# Refining a nanobody against a phage head-tail adaptor

The target, a phage head-tail adaptor from Enterobacterales: MRAGALRYRIKLYRPVISRDESGTEIVTVDYVTTVWAKAEALSHRKIRTADQQPVIEVQQFTVRPRADITINWLVEHQGRFFTVRTVDRNRPDRAIITTEADVQHDRV

The starting binder, a nanobody (VHH): QLQLVESGGGLVQAGGSMRLSCAASRNSDNYAMGWHRQAPGKQRELVAKIIIDTPKYADSVKGRFTISRDNTKNTVYLQMNSLKVEDTAVYYCAARDLISGETYWGQGTQVTVSS

Co-folded model of the target and the binder:
């Protein structure tokens, strides 16, 4: 994969589950790194009617290969946060990350 | 199950300041935390939210309101300065689990701005 196709900087975050001294579950969200990515909106799934599901934006990010990204990681792109739903590593020269955001909770 | 308890509301003169607090029943790092408000006869609207350390504001409150969080206390704050009569509303804390998408709401706290 050519580096020129990766035009955006994205931040990657990992959820980490631990417990405090009382045994209560604690979920922290740790910054991992910032990488170059190709970003493609697949968000033709905007919601239409009043009796329907929340509006979900689907964003696809292509990065150089890495083994650590998995489901439920977060991607920050241009100040917006997306939750990783799939990671496709079928091609050895890239990882393709499909993510979602709820448009209603992201707009301000 | 996440529980949210708002506090800090009340009566304040226009031009004054007030701070709202929202305490979560457990850690909130994985939650997008926010404040919504609903004035009488109007729809509930987003005022401010904070995701991780990134705040966002509605245009009507930019420069006057500041959202912050203290993860050691599982609490999010809304500092409201230069209050206007139009800020009068019930303010609700909301939390959205970034992983599951589930949203939780507080019971609301009344803010009344008198002229």
């Amino acid at each position: 994969m050519r580096a020129g196709a990766l035009r955006y900087r994205i931040k990657l975050y990992r959820p980490v589950i631990s417990r405090d001294e009382s045994g209560t579950e604690i979920v922290t969200v740790d910054y991992v790194t910032t990488v170059w990515a190709k970003a493609e909106a697949l968000s033709h799934r905007k919601i239409r009617t009043a009796d329907q599901q929340p509006v979900i934006e689907v964003q696809q990010f292509t990065v150089r290969p890495r083994a650590d990204i998995t489901i439920n990681w977060l991607v920050e792109h241009q100040g917006r946060f997306f939750t990783v739903r799939t990671v496709d590593r079928n091609r050895p020269d890239r990882a393709i990350i499909t993510t979602e955001a709820d448009v209603q909770h992201d707009r301000v | 199950q996440l529980q949210l308890v708002e506090s800090g509301g009340g009566l304040v003169q226009a031009g004054g300041s007030m701070r709202l607090s929202c305490a979560a029943s457990r850690n909130s790092d994985n939650y997008a935390m926010g404040w919504h408000r609903q004035a009488p006869g109007k729809q509930r609207e987003l005022v401010a939210k904070i995701i991780i350390d990134t705040p966002k504001y509605a245009d009507s409150v930019k420069g006057r309101f500041t959202i912050s969080r203290d993860n050691t206390k599982n609490t999010v704050y809304l500092q409201m300065n230069s209050l206007k009569v139009e800020d009068t509303a019930v303010y609700y804390c909301a939390a959205r689990d970034l992983i599951s998408g589930e949203t939780y709401w507080g019971q609301g706290t009344q803010v009344t701005v008198s002229s």

The site consists mostly of target strands, including I26 to V29 and the hydrophobic side chains of Y13, L74 and F81. It extends to a C-terminal stretch bearing D102, H105, D106 and V108. All three binding loops of the nanobody (CDR1, CDR2 and CDR3) take part. Residues are numbered sequentially along each chain, not by an antibody convention.

All structures and outcomes here come from computational prediction and scoring of the interface, and none has been confirmed by experiment. Each design is built on and compared with the current lead, initially the starting nanobody.

## N30F/T54V

In CDR1, N30 rests against target V27, while T54 in CDR2 only grazes target E76, G79 and F81. The design is a far poorer predicted binder and is set aside. It cannot be placed reliably on the target, so there are no new contacts to inspect. The phenyl ring may be too bulky beside V27.

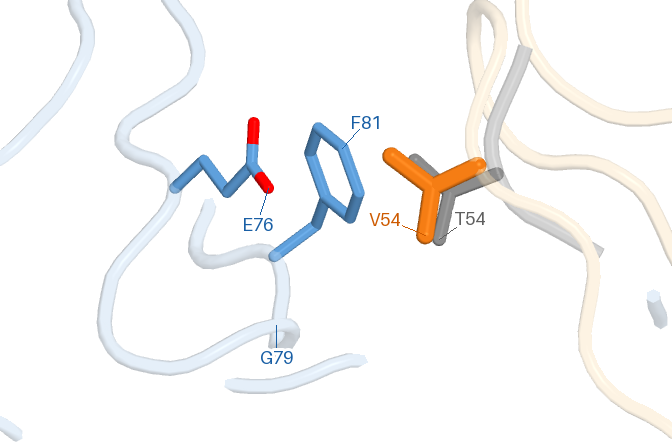
T54V near target E76, G79 and F81, with the old side chain in gray, the new one in orange and target residues in blue. Dashes in these pictures mark polar contacts in a single prediction; some don't hold up in repeat predictions, and the text doesn't count them.

## I51T/I52L

Both CDR2 isoleucines touch target F81, and I52 also reaches target Y13 and V29. The modelled interaction gets stronger, and this design becomes the current lead. T51 and L52 keep the same partners, so the contacts do not explain the gain, though a smaller residue at 51 may fit more easily.

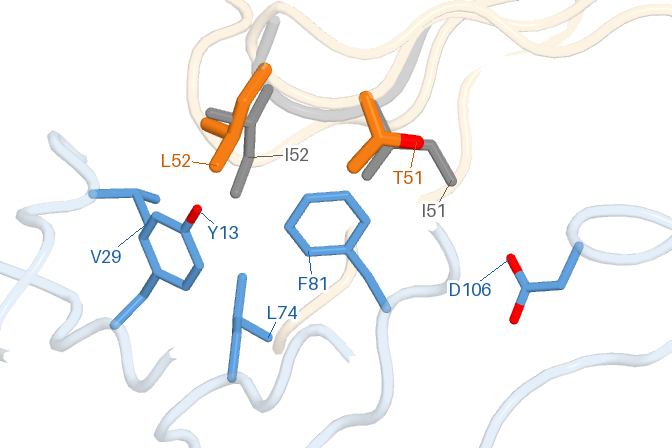
I51T and I52L with target Y13, V29, L74, F81 and D106.

## R26K/T51G/R96K

Binder R26 hydrogen-bonds to the backbone of target E25, and T51 touches target F81. R96 in CDR3 lies against target H105 and forms a salt bridge with D102. By the score, the result is far inferior, and no dependable binding arrangement emerges. Glycine may loosen CDR2, and lysine cannot reproduce arginine's flat array of hydrogen-bond donors.

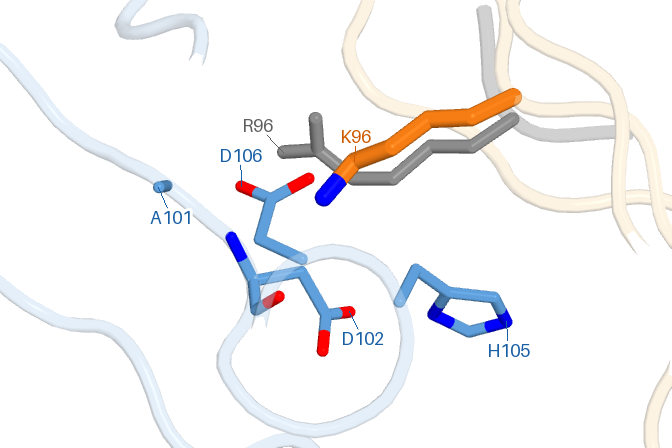
R96K, overlaid on the lead's pose, near target D102, H105 and D106.

## N30A/K56R/T103S

N30 contacts target V27, K56 meets target G79 and V108, and T103 brushes target H105. This combination is a better predicted binder, and all three replacements are carried forward. A30 and S103 keep their predecessors' partners, while R56 holds V108 and trades G79 for target R80. Alanine's methyl group plausibly suits the nonpolar V27, but its contribution is not isolated.

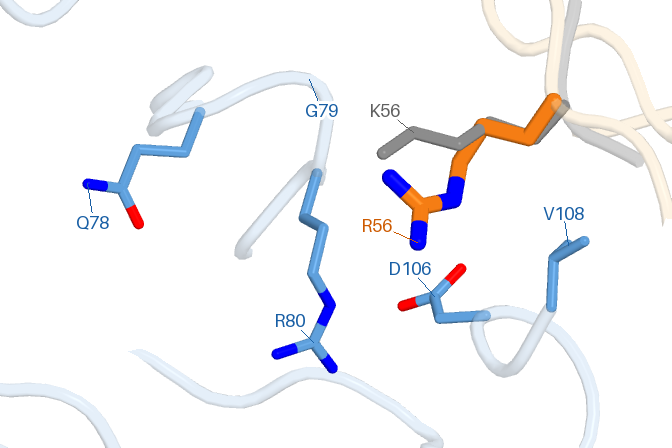
K56R among target Q78, G79, R80, D106 and V108.

## N27W/I99D

N27 sits against target I26. I99 in CDR3 contacts target N72 and makes a backbone hydrogen bond to target R85. The modelled interaction becomes much weaker, with no trustworthy placement of the nanobody. Aspartate may be costly to shield from water where isoleucine sat, or tryptophan may crowd CDR1.

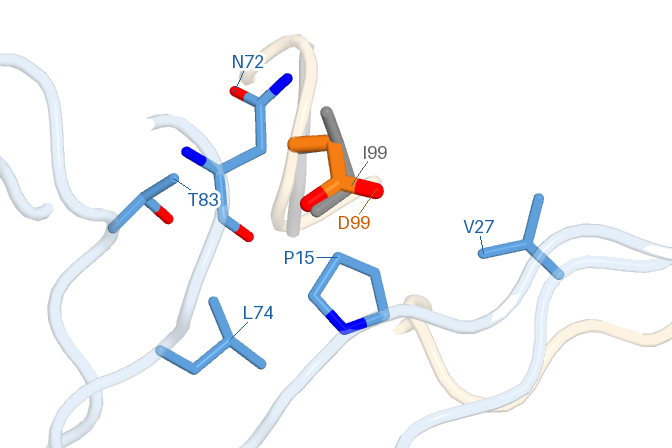
I99D, overlaid on the lead's pose, near target P15, V27, N72, L74 and T83.

## S28T/L52I/T54V

Binder S28 has no lasting target contact. L52 touches target Y13, V29 and F81, and T54 now hydrogen-bonds to target E76 while resting on G79 and F81. The design is superior by the score and takes over as the current lead.

Binder T28 still has no partner, I52 keeps Y13 and F81, and V54 keeps G79 and F81. The E76 bond disappears, as does the contact of R56 with target R80. Valine resembles threonine in shape but is nonpolar, so better hydrophobic packing around F81 may outweigh these losses.

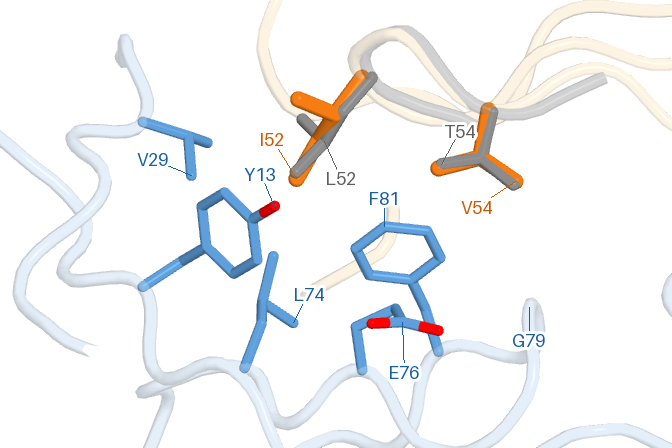
L52I and T54V with target Y13, V29, E76, G79 and F81.

## D29P/R96I/I99Y

D29 touches target T28 and hydrogen-bonds to the backbone of target V29. R96 pairs with target D102, and I99 engages target N72 and R85. Predicted binding is far poorer.

The nanobody shifts: Y99 reaches target V27, N72 and L74, and binder D53 bonds to target Y13. However, the hydrogen bonds to V29 and R85 vanish, along with the D102 salt bridge and another between binder K49 and target D106. The new contacts apparently cannot repay these polar losses.

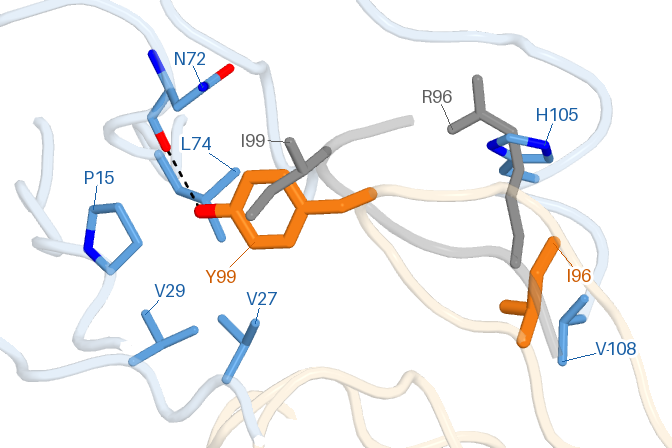
R96I and I99Y with target V27, N72, L74, H105 and V108.

## T51A/I52V

T51 and I52 share target F81, with I52 also on target Y13. The score is essentially unchanged, so the current lead stays. Both smaller residues keep these contacts, and R56 regains target R80. The threonine hydroxyl therefore seems dispensable.

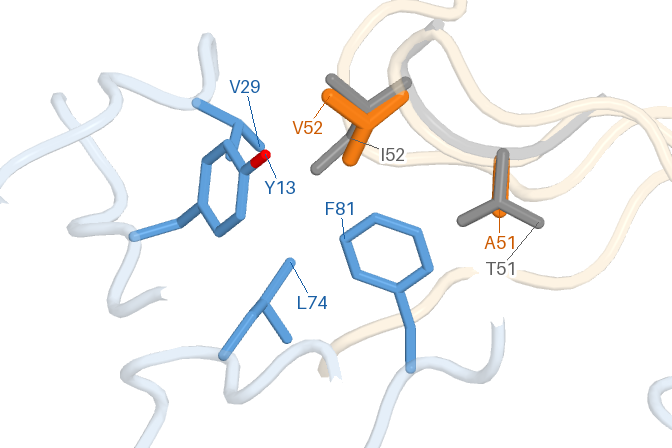
T51A and I52V beside target Y13, V29, L74 and F81.

## T51D/I52Y/L98Y

The same CDR2 pair changes along with L98, which lies on target L74 and makes a backbone hydrogen bond to target T83. This design is far inferior by the score and has no reliable docked position. A charge and two large rings probably fit this hydrophobic patch badly, although their effects cannot be separated.

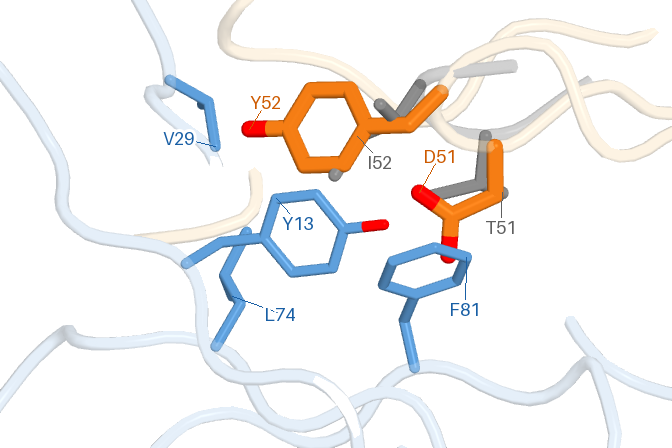
T51D and I52Y, overlaid on the lead's pose, near target Y13, V29, L74 and F81.

## D29S/M33I/S103T

D29 engages target T28 and V29, M33 has no steady partner, and S103 skims target H105. Predicted binding holds level, and the replacements are not kept. S29 retains T28 without the hydrogen bond to V29, while T103 settles against H105. These changes may be minor or may cancel.

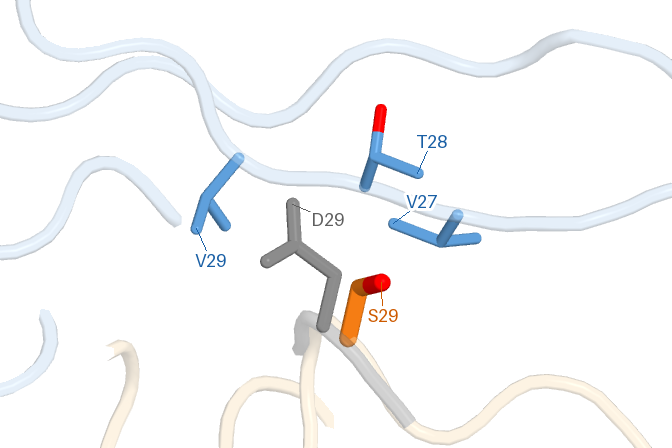
D29S beside target V27, T28 and V29.

## T51Y/R56K/R96K

In the current lead, T51 touches target F81, R56 touches target V108, and R96 pairs with target D102. The modelled interaction weakens sharply.

Y51 adds hydrogen bonds to target H105 and D106, K56 adds one to target G79, and K96 still pairs with D102. Yet K49 loses its salt bridge to D106, and V54 leaves G79. Tyrosine may be displacing K49, a reminder that added hydrogen bonds need not improve an interface.

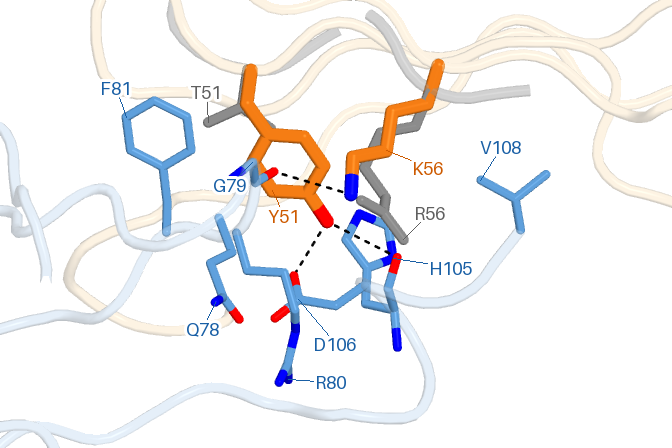
T51Y and R56K with target G79, F81, H105, D106 and V108.

## D29S/A32S/M33I

Of these CDR1 residues, only D29 steadily contacts the target, at T28 and V29. The design scores about the same as the current lead, which is retained. S29 again keeps only T28, and V54 loses target G79. This suggests that the hydrogen bond from position 29 matters little.

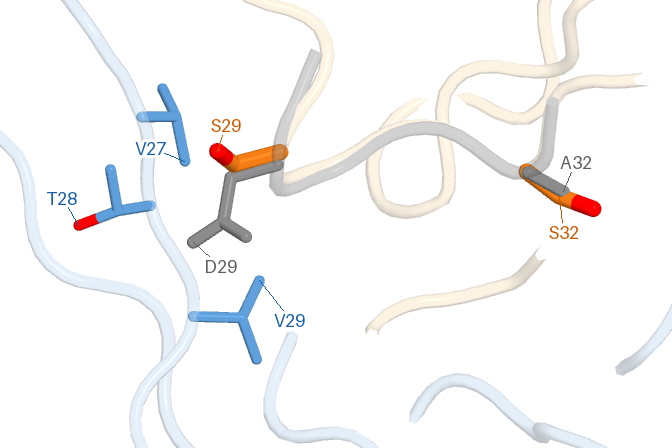
D29S and A32S near target V27, T28 and V29.

## D29T/T51I/S103T

D29 lies along target T28 and V29, T51 meets target F81, and S103 lightly touches target H105. The outcome is a much poorer predicted binder. Apart from the lost V29 hydrogen bond, the contacts persist and do not explain so large a drop. Isoleucine at 51 is one suspect, since its earlier removal accompanied a gain, but binder T29 could also contribute.

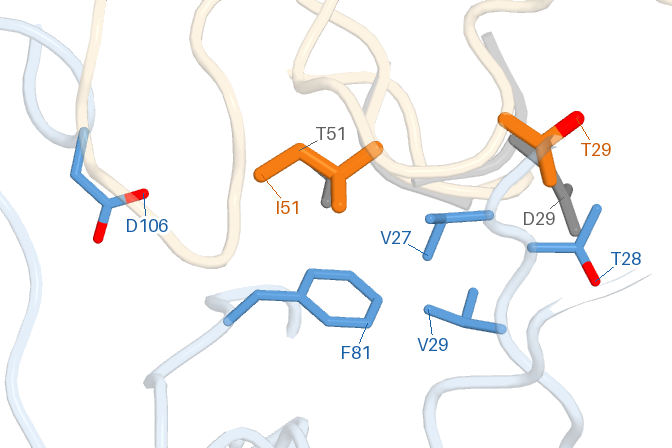
D29T and T51I with target V27, T28, V29, F81 and D106.

## D29S/A30N

D29 contacts target T28 and V29, and neighboring A30 sits on target V27. The modelled interaction gets weaker. S29 still touches T28, and N30 still touches V27. Because D29S appears in two neutral designs, the return to asparagine is the likelier cause, perhaps because an amide suits the valine less than a methyl does.

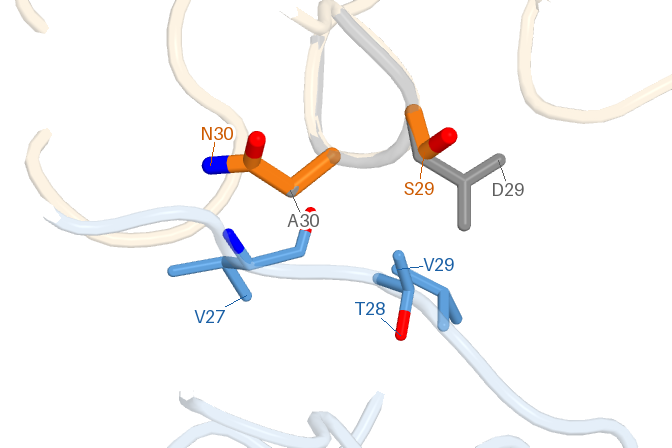
D29S and A30N along target V27, T28 and V29.

## D29T/M33V/S103D

D29 holds target T28 and V29, M33 lacks a stable contact, and S103 grazes target H105. The design proves inferior by the score. Binder T29 only brushes the target strand, while V33 and D103 gain no contacts. Looser CDR1 packing may be responsible, as may a new negative charge near the target's C-terminal aspartates.

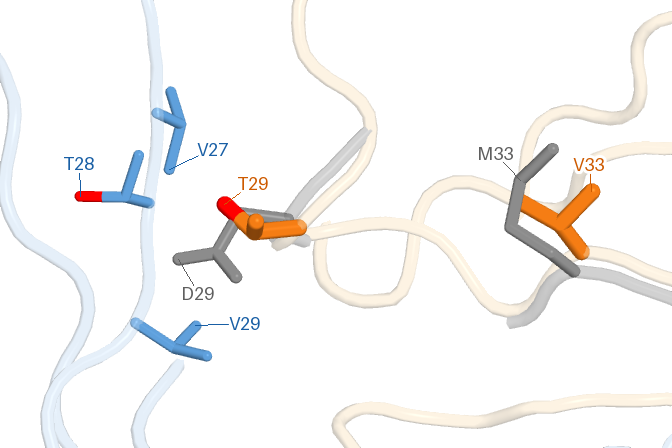
D29T and M33V near target V27, T28 and V29.

## I52F/V54A/R56T

Within CDR2, I52 contacts target Y13 and F81, V54 covers target G79 and F81, and R56 reaches target V108. Predicted binding falls steeply. F52 keeps F81 but exchanges Y13 for target V29 and L74, A54 loses steady contact, and T56 stays on V108. Enlarging one side chain while trimming another probably spoils the fit around F81.

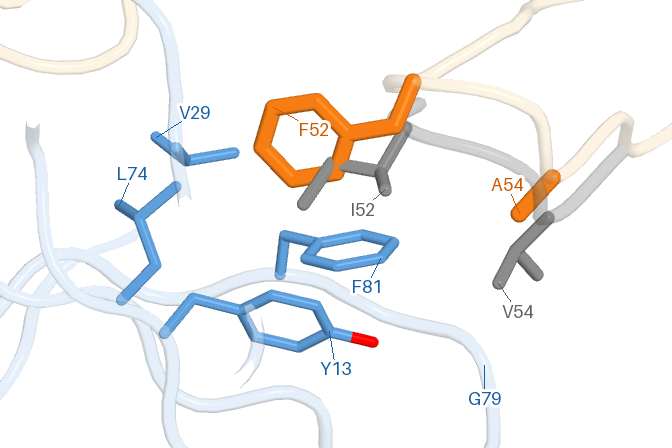
I52F and V54A with target Y13, V29, L74, G79 and F81.

## D29F/I52V

D29 meets target T28 and V29, while I52 spans target Y13 and F81. The design is neither a better nor a poorer predicted binder, and the current lead stands. F29 lies on target I26 and T28, and V52 keeps only F81. New contacts from binder H36 to target Q104 and from R56 to target Q78 and R80 may offset the losses.

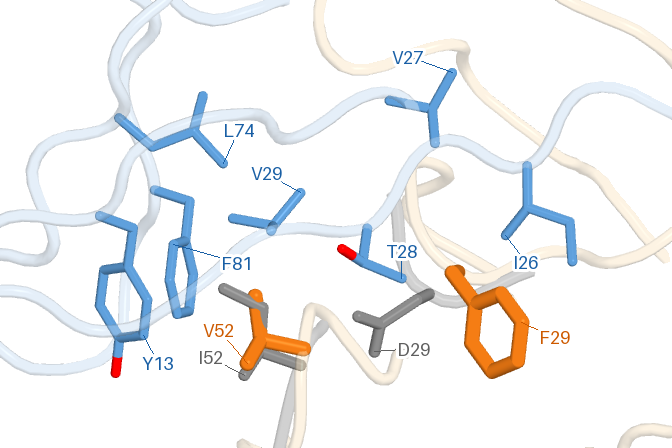
D29F and I52V with target Y13, I26, T28, V29 and F81.

## V54D/Y57F/R96Q

V54 rests on target G79 and F81, Y57 just reaches target V108, and R96 forms its salt bridge with target D102. This is a poorer predicted binder. D54 sits close to the like charge of target E76, F57 has no steady partner, and Q96 offers D102 a neutral hydrogen bond. Both the repulsion and the lost charge pair are plausible costs.

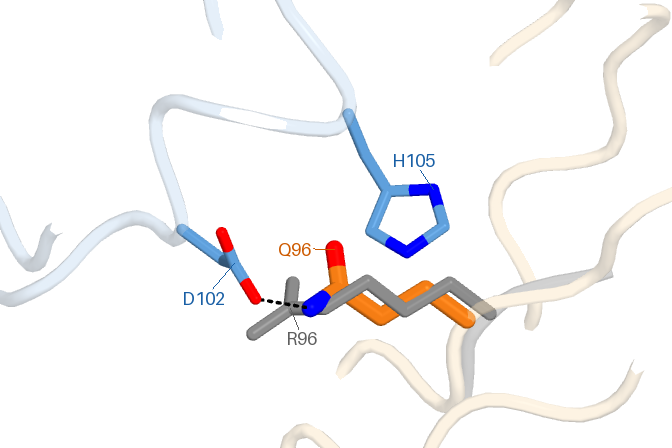
R96Q beside target D102 and H105.

## I52Q/Y57P/R96G

I52 touches target Y13 and F81, Y57 skims target V108, and R96 engages target D102 and H105. By the score, the design is greatly inferior. Q52 keeps its partners, but P57 and G96 have none, and the nanobody moves, taking N27 off target I26. Likely contributors are the missing salt bridge, an amide on a hydrophobic patch and altered backbone flexibility.

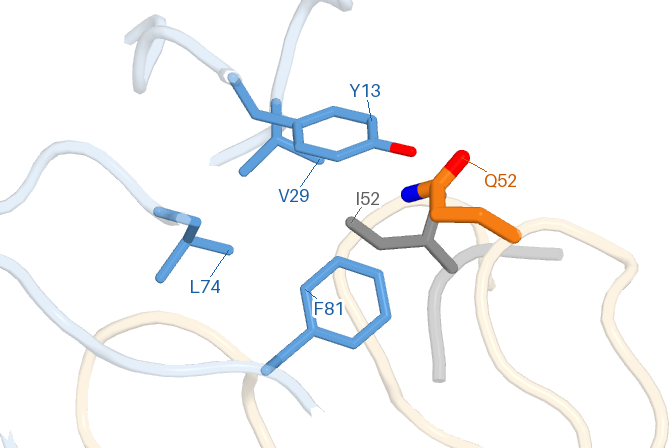
I52Q among target Y13, V29, L74 and F81.

## The final design: S28T/N30A/I51T/T54V/K56R/T103S

The best design overall is the lead produced by S28T/L52I/T54V: QLQLVESGGGLVQAGGSMRLSCAASRNTDAYAMGWHRQAPGKQRELVAKITIDVPRYADSVKGRFTISRDNTKNTVYLQMNSLKVEDTAVYYCAARDLISGESYWGQGTQVTVSS

Position 52 has returned to its original isoleucine. The design is a far better predicted binder than the starting nanobody, although its interface is modelled with only moderate confidence.

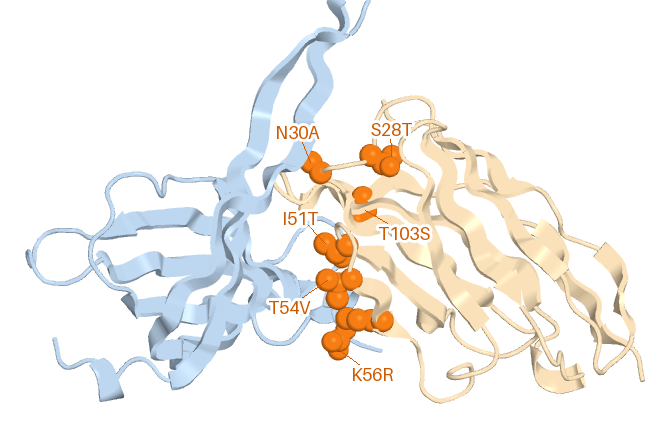
The final complex, with the target in pale blue, the binder in pale orange and side chains that differ from the start as orange spheres.

## What this target wants from a binder

The predictions favor compact CDR2 side chains around target F81 and Y13: threonine or alanine at 51, isoleucine, leucine or valine at 52, and valine at 54. In CDR1 they favor alanine at 30 against target V27, while position 29 accepts aspartate, serine or phenylalanine. Since replacements always come in groups, each preference is an inference.

Near the target's C-terminus, the favored designs pair binder R96 with target D102 and binder K49 with target D106, while L46 and R56 cover target V108. They also retain aliphatic L98 and I99 in CDR3, which lie against target L74 and N72 and make backbone hydrogen bonds to T83 and R85.

The predictions disfavor every design that replaces R96, even with lysine. Other choices to avoid, seen only in inferior designs, are glycine, aspartate or tyrosine at 51, aromatic residues or glutamine at 52, aspartate or alanine at 54, threonine or proline at 29, and large rings at 27, 30, 98 or 99.